# Mutating a minibinder against a DUF7660 domain-containing protein

The starting design is a 94-residue minibinder that meets its target, a DUF7660 domain-containing protein from Pseudomonadota, mainly through its first and fourth helices and its tail. All structures and binding effects described here are computed, not measured.

Target: MDLKLKTDTVSSRDDFIEFVDALRLDLSTNRTKWQNASLDDFLEALSAWVQDMDGYYLNNNLPIPTSPEWKTIAEMMLAAKFYE

Starting design: SRERFLRVMARLRRQLLGMGEPHSALAAEAKRKLLALVEASANGELTDDQARARHAEVERLIAAGRAEGLPAARKDLDDLQDRAMTYPMTPAPR

Predicted starting complex, target first:
């Protein structure tokens, strides 16, 4: 499953739960593709990406969120897989 | 931040260079174009619009490669898809 495409379709709480389950499956089956596979590294990456996140929305010609929605939270969690 | 952007681009470049020769022409072209995109981005050579257009072309090549359905190229395309996803999710420096 393309996790980025899945974040694009997240809108409801149930969509977000499904996304998190997909992210967990990705960790268990593709761990070597994760830059940030420990909890400590994941949380550090999450913080760093959220600090920089306006650049993601601007680069993609998207409005910068004024508050986190389910989609916004899914994007943060996906980015935490690889952001360093 | 610019430092973090460059770190991600450097890692993507290493990962792409570390792939073996892709098993289909479409996967090979997608790899080549993604590598060129990553290098140009790291060198500050692209506007946002140029980067988005070049990334869209990479995604199109990956999709075309999947539609070919060659079993030998399946892993190549899976690896390329993961790397291609990382690129647009990495905030460009401001």
């Amino acid at each position: 499953m393309d996790l980025k495409l899945k974040t694009d379709t997240v809108s409801s709480r149930d969509d977000f739960i499904e996304f998190v389950d997909a992210l967990r499956l990705d960790l268990s089956t593709n761990r070597t593709k994760w830059q940030n596979a420990s909890l400590d590294d994941f949380l550090e990456a999450l913080s760093a990406w959220v600090q920089d996140m306006d650049g993601y929305y601007l680069n993609n010609n998207l409005p910068i969120p004024t508050s986190p929605e389910w989609k916004t939270i899914a994007e943060m969690m996906l980015a935490a897989k690889f952001y360093e | 931040s610019r430092e973090r952007f460059l770190r991600v681009m450097a890692r993507l470049r290493r990962q792409l260079l570390g792939m073996g020769e892709p098993h289909s022409a479409l996967a090979a072209e997608a790899k080549r174009k993604l590598l060129a995109l990553v290098e140009a981005s790291a060198n500050g050579e692209l506007t946002d619009d140029q980067a988005r257009a070049r990334h869209a072309e990479v995604e199109r090549l990956i999709a075309a490669g999947r539609a070919e359905g060659l079993p030998a190229a399946r892993k190549d395309l899976d690896d390329l898809q993961d790397r291609a996803m990382t690129y647009p999710m990495t905030p460009a420096p401001r």

Binder R4, R7 and R11, on helix 1, gather around the target's terminal F82, Y83 and E84. On helix 4, binder D79 and D82 form salt bridges with target K33 and K81, while M85, T86 and M89 cover a patch around target L78 and F82. Each trial mutates the working design, the best so far, and is compared with it.

## Trial 1: P91F

Binder P91, in the tail, nestles against target W49, D52, G55, Y56 and Y83. Checked computationally, P91F looks like a large downgrade. The variant has no reliable placement, suggesting that this site suits a compact ring and cannot accommodate a bulky aromatic one.

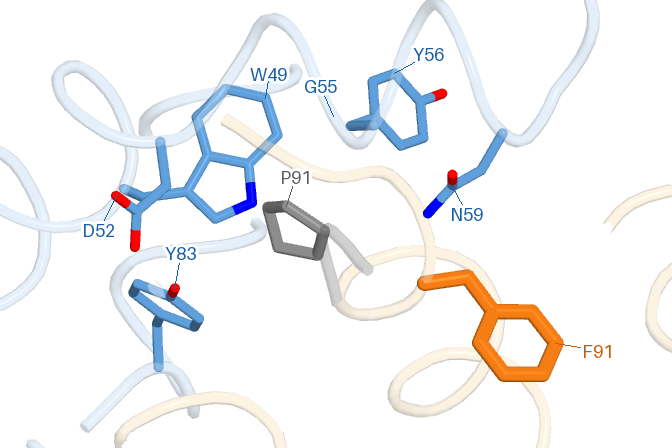
P91F overlaid on the earlier pose near target W49, Y56 and Y83, with the old side chain gray, the new one orange and target residues blue. Each close-up shows one of several predicted models, with close polar atoms joined by dashes; the description keeps to bonds found in a majority of the models.

## Trial 2: R4Y

Binder R4 lies against target A48, Y83 and E84 and hydrogen-bonds to the E84 backbone. Against R4Y, the working design has a large predicted advantage. The variant's position is uncertain; tyrosine probably cannot replace a flexible cation beside the target's acidic end.

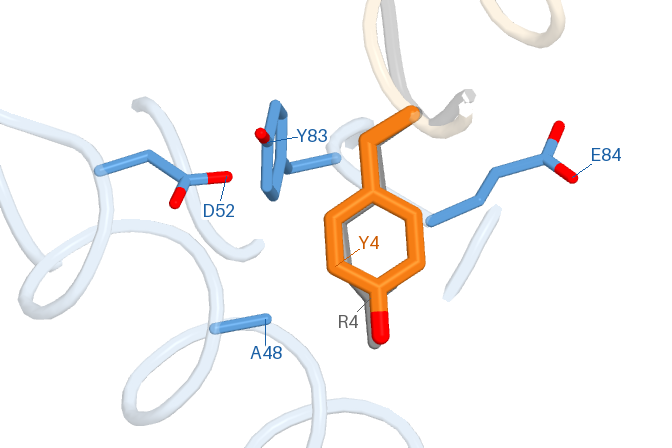
R4Y with target A48, D52, Y83 and E84.

## Trial 3: R11W and Q81N

Binder R11 touches target Q35 and F82, hydrogen-bonds to the F82 backbone and forms a salt bridge with E84. Binder Q81, on helix 4, touches and hydrogen-bonds to target D2. Together, R11W and Q81N are predicted to be detrimental to binding.

W11 hydrogen-bonds to target Q35 but loses both of arginine's polar links, while N81 retains only the hydrogen bond. The bridge from binder D82 to target K81 also disappears. Lost charge pairing may be responsible, but neither mutation is isolated.

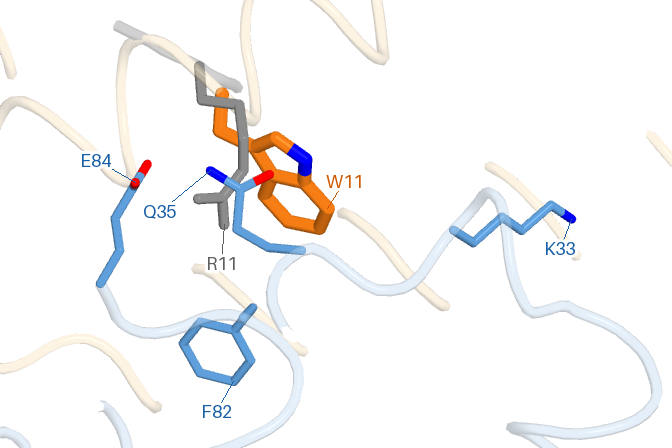
R11W with target Q35, F82 and E84.

## Trial 4: R94L

The binder's last residue, R94, rests on target L58 and hydrogen-bonds to N59. Modeled here, R94L appears to impair binding severely. No convincing arrangement emerges. Leucine cannot make the hydrogen bond, although so peripheral a contact hardly explains the size of the effect.

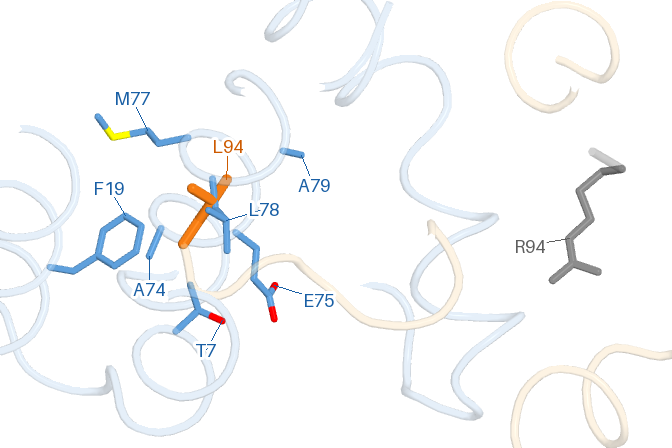
R94L overlaid on the earlier pose, with target E75, L78 and A79.

## Trial 5: D78W

Binder D78, on helix 4, only grazes target K33. With D78W, the binder is expected to bind much less tightly. Its placement becomes unreliable, which the original contact does not explain; added bulk or lost charge near the lysine may contribute.

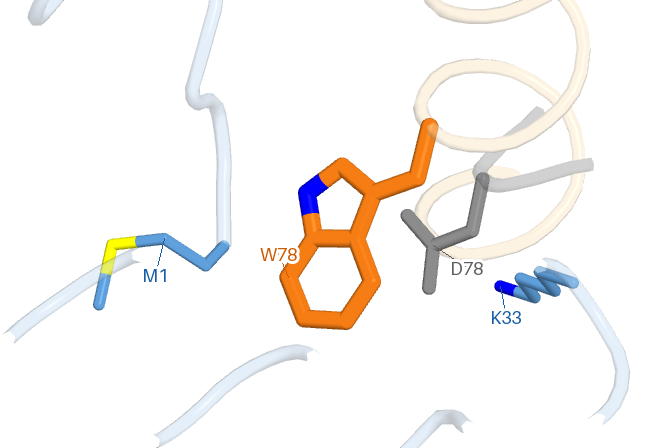
D78W with target M1 and K33.

## Trial 6: R4A and R11K

This trial replaces two binder arginines that engage target E84 and its neighbors. R4A with R11K likely makes a far poorer binder than the working design. A4 touches only target Y83, and K11 reaches only Q35 despite keeping its charge. Losing both links to E84 is a plausible cause, though the mutations' shares are unknown.

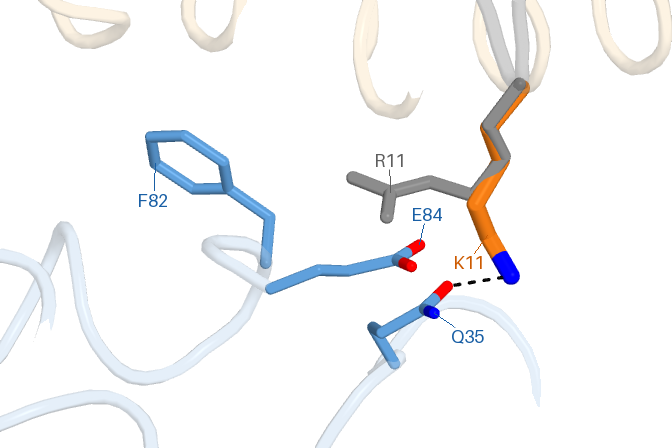
R11K with target Q35, F82 and E84.

## Trial 7: R94Y

R94Y puts an aromatic ring at the binder position touching target L58 and N59. Computationally, it looks like a major downgrade. As with leucine, there is no dependable pose. The tail may be sensitive in this version of the binder, but the contacts offer no firm reason.

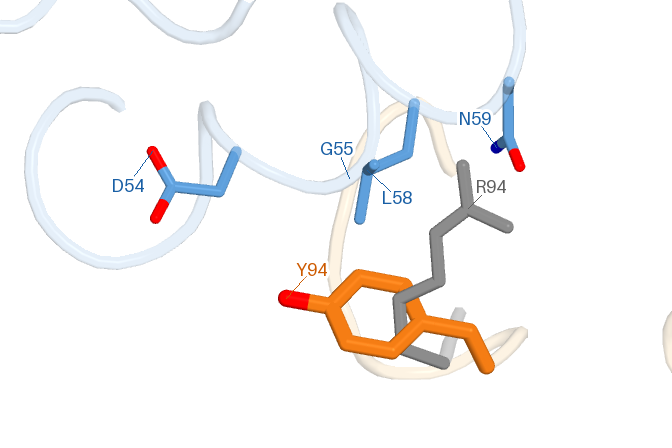
R94Y with target G55, L58 and N59.

## Trial 8: M89H and R94S

Binder M89 lies among target K4, E75, L78 and F82, with its backbone hydrogen-bonded to W49; binder R94 meets target L58 and N59. Between M89H with R94S and the working design, predicted binding strongly favors the latter. The variant cannot be placed with confidence. Histidine may fit the largely nonpolar patch poorly, but either mutation could be responsible.

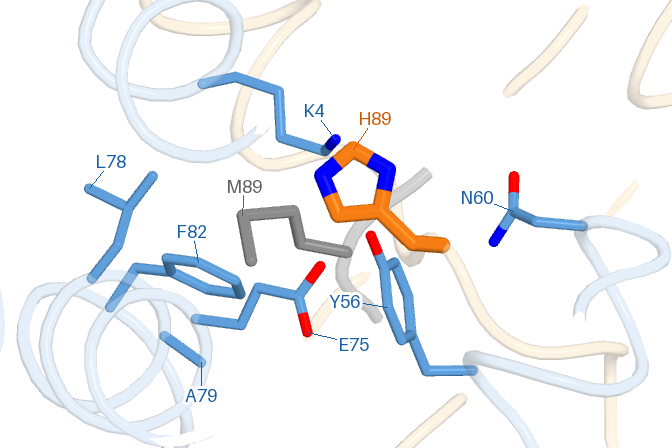
M89H overlaid on the earlier pose, with target K4, E75, L78 and F82.

## Trial 9: M89E

M89E alone introduces a charge where the binder's methionine touches target K4, E75, L78 and F82. It is predicted to be highly detrimental to binding. No settled pose results, probably because a carboxylate is costly to bury against leucine and phenylalanine and is repelled by target E75.

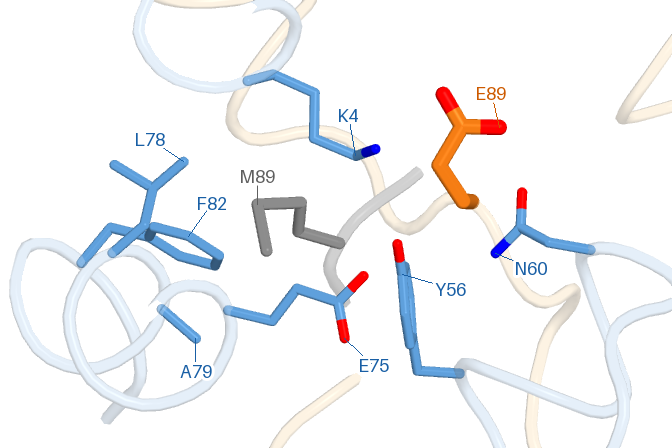
M89E overlaid on the earlier pose, with target K4, E75, L78 and F82.

## Trial 10: R4I

R4I places a branched hydrocarbon where the binder's arginine meets target A48, Y83 and E84. In the model, it appears to impair binding. I4 still touches target Y83 and E84 but loses A48 and the hydrogen bond, and binder V8 parts from target Y83. Nonpolar contact seems only a partial substitute for arginine's reach and bonding.

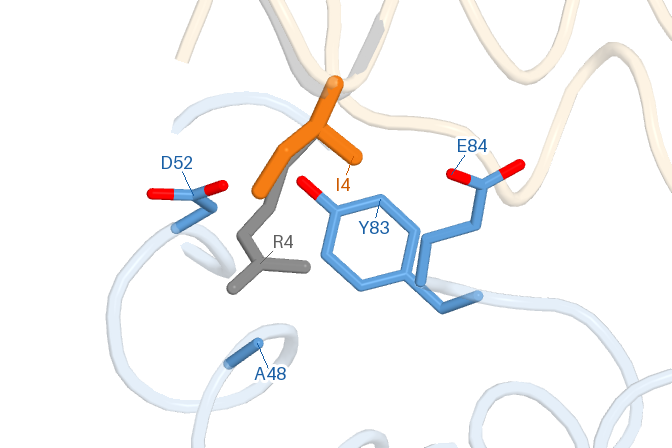
R4I with target A48, Y83 and E84.

## Trial 11: P88W

Binder P88, late in helix 4, hydrogen-bonds through its backbone to target N60. With P88W, the binder is expected to bind more tightly, and this variant becomes the working design.

W88 lies against target N59 and N60 and hydrogen-bonds to N60. Binder M85 gains contact with target F82 and binder M89 with target Y56, although binder R52 leaves target N60. Removing proline may let the helix seat its methionines better.

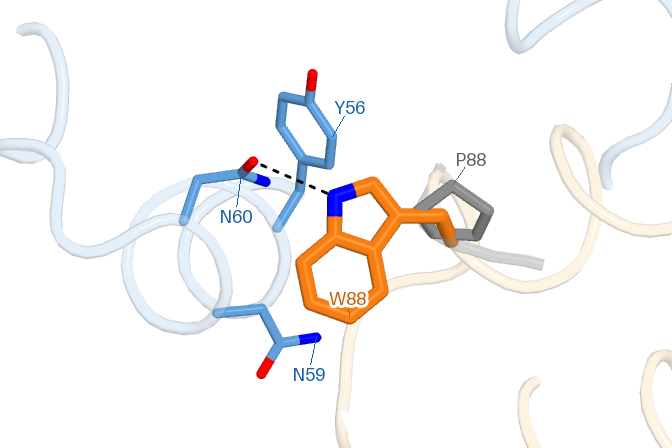
P88W with target Y56, N59 and N60.

## Trial 12: P91W

P91W enlarges the binder residue enclosed by target W49, D52, G55, Y56 and Y83. The variant is likely a far poorer binder than the working design. W91 touches only target N59, while binder S1 loses target D52 and binder R4 loses target A48 and Y83. As with phenylalanine, the ring seems too large, here shifting the pose.

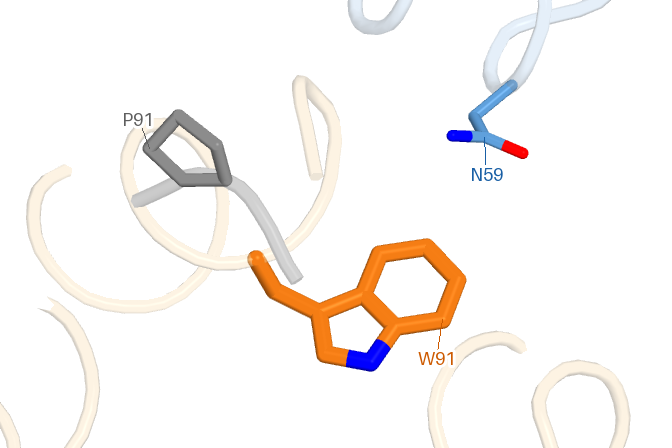
P91W with target N59, the earlier binder overlaid on the new pose.

## Trial 13: D48N and W88Q

Binder D48, on helix 3, only brushes target N59, while binder W88 contacts target N59 and N60. Checked computationally, D48N with W88Q looks like an upgrade, and both mutations enter the working design.

N48 and binder A92 now rest on target N59, Q88 reaches target K4, and binder R52 regains target N60. Neutral amides may suit this polar rim, although neither mutation can be credited alone. Tryptophan itself appears dispensable.

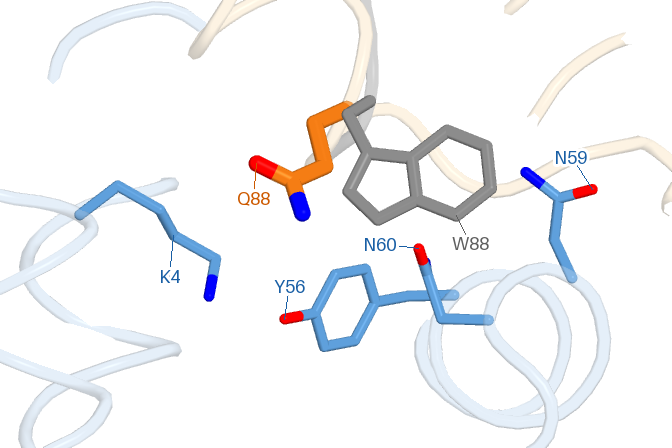
W88Q with target K4, Y56, N59 and N60.

## Trial 14: R94H

In the present working design, binder R94 only skims target G55 and L58. R94H and the working design are roughly tied in predicted binding. H94 makes no lasting contact. With arginine already largely disengaged, there is probably little to lose, so the earlier sensitivity may depend on the surrounding design. R94 stays.

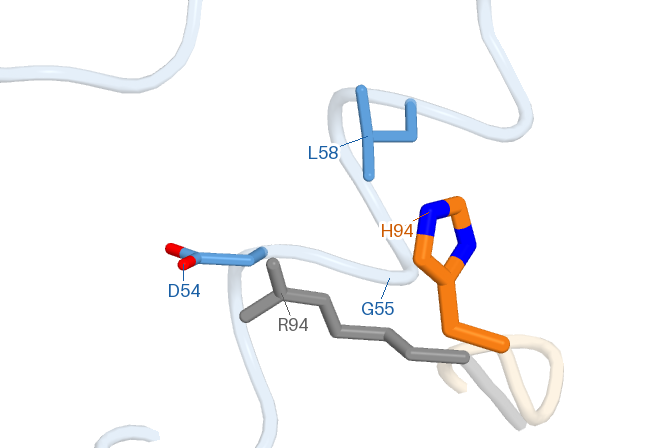
R94H with target D54, G55 and L58.

## Trial 15: S1A

Binder S1 hydrogen-bonds through its backbone to target D52. S1A is predicted to be about neutral for binding and is not adopted. A1 touches target D52 without that bond, suggesting that either small residue suffices at this loose end.

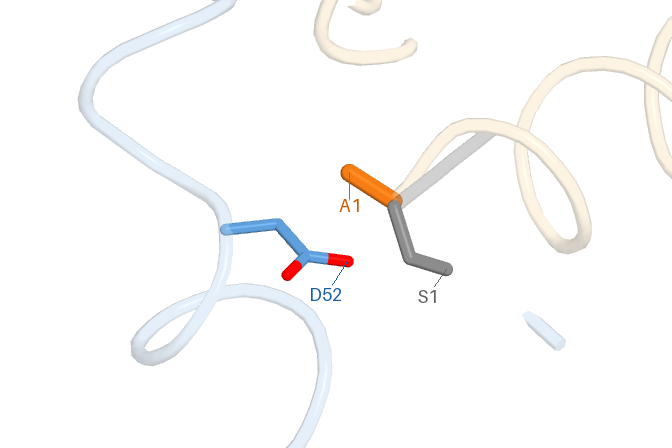
S1A with target D52.

## Trial 16: R11M

Binder R11 touches target Q35, hydrogen-bonds to the F82 backbone and pairs with E84. When modeled, R11M appears to weaken binding. M11 retains only target Q35, and binder R4 loses its bond to the target's E84 backbone. An uncharged chain of similar length probably cannot sustain this polar network.

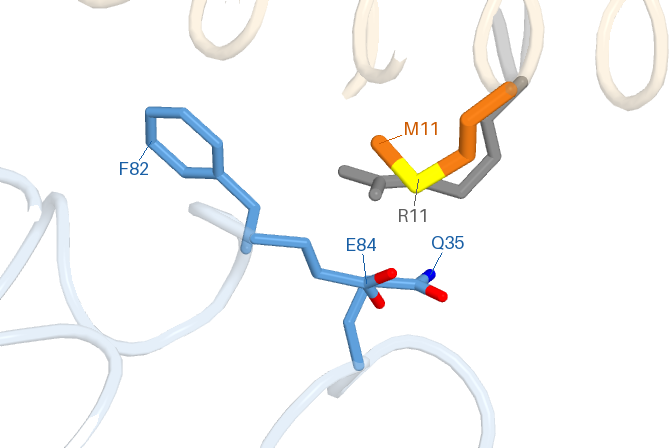
R11M with target Q35, F82 and E84.

## Trial 17: R11H

R11H puts a shorter polar residue at the binder position linking target Q35, F82 and E84. The variant is expected to bind less tightly. H11 makes only glancing contact with target E84, likely lacking arginine's reach and steady charge.

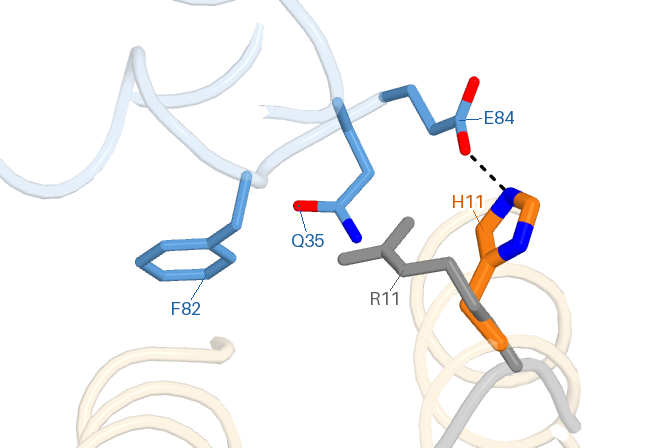
R11H with target Q35, F82 and E84.

## The final design and what the target favors

The best design comes from trial 13 and differs from the start by D48N and P88Q. Its modeled interface is confident, and it is predicted to bind far better than the starting design.

Final design: SRERFLRVMARLRRQLLGMGEPHSALAAEAKRKLLALVEASANGELTNDQARARHAEVERLIAAGRAEGLPAARKDLDDLQDRAMTYQMTPAPR

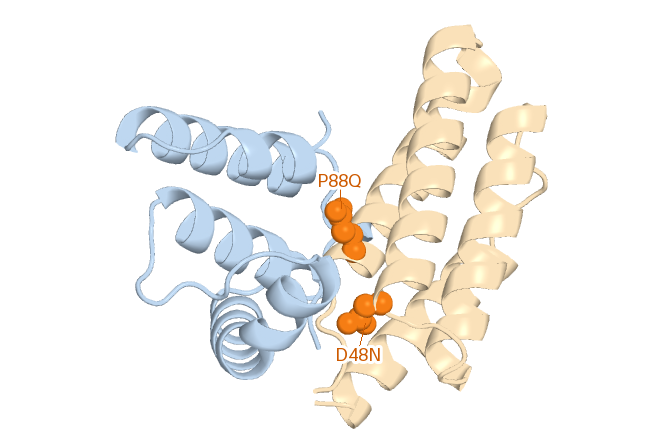
The final complex, with the target pale blue, the binder pale orange and side chains that differ from the start as orange spheres.

The predictions favor arginine at binder positions 4 and 11, where long, charged hydrogen-bond donors engage the target's terminal F82 to E84. They favor flexible, nonpolar methionine at binder 89, against target L78 and F82, and compact proline at 91, beside target W49 and Y56. At the polar rim, they prefer tryptophan to proline at binder 88, and glutamine there paired with asparagine at 48 more still. Binder position 1 tolerates alanine, while 94 appears to depend on context.

The changes to avoid, by these predictions, are replacing arginine 4 or 11, burying an acid at 89, and placing bulky aromatics at 78 or 91.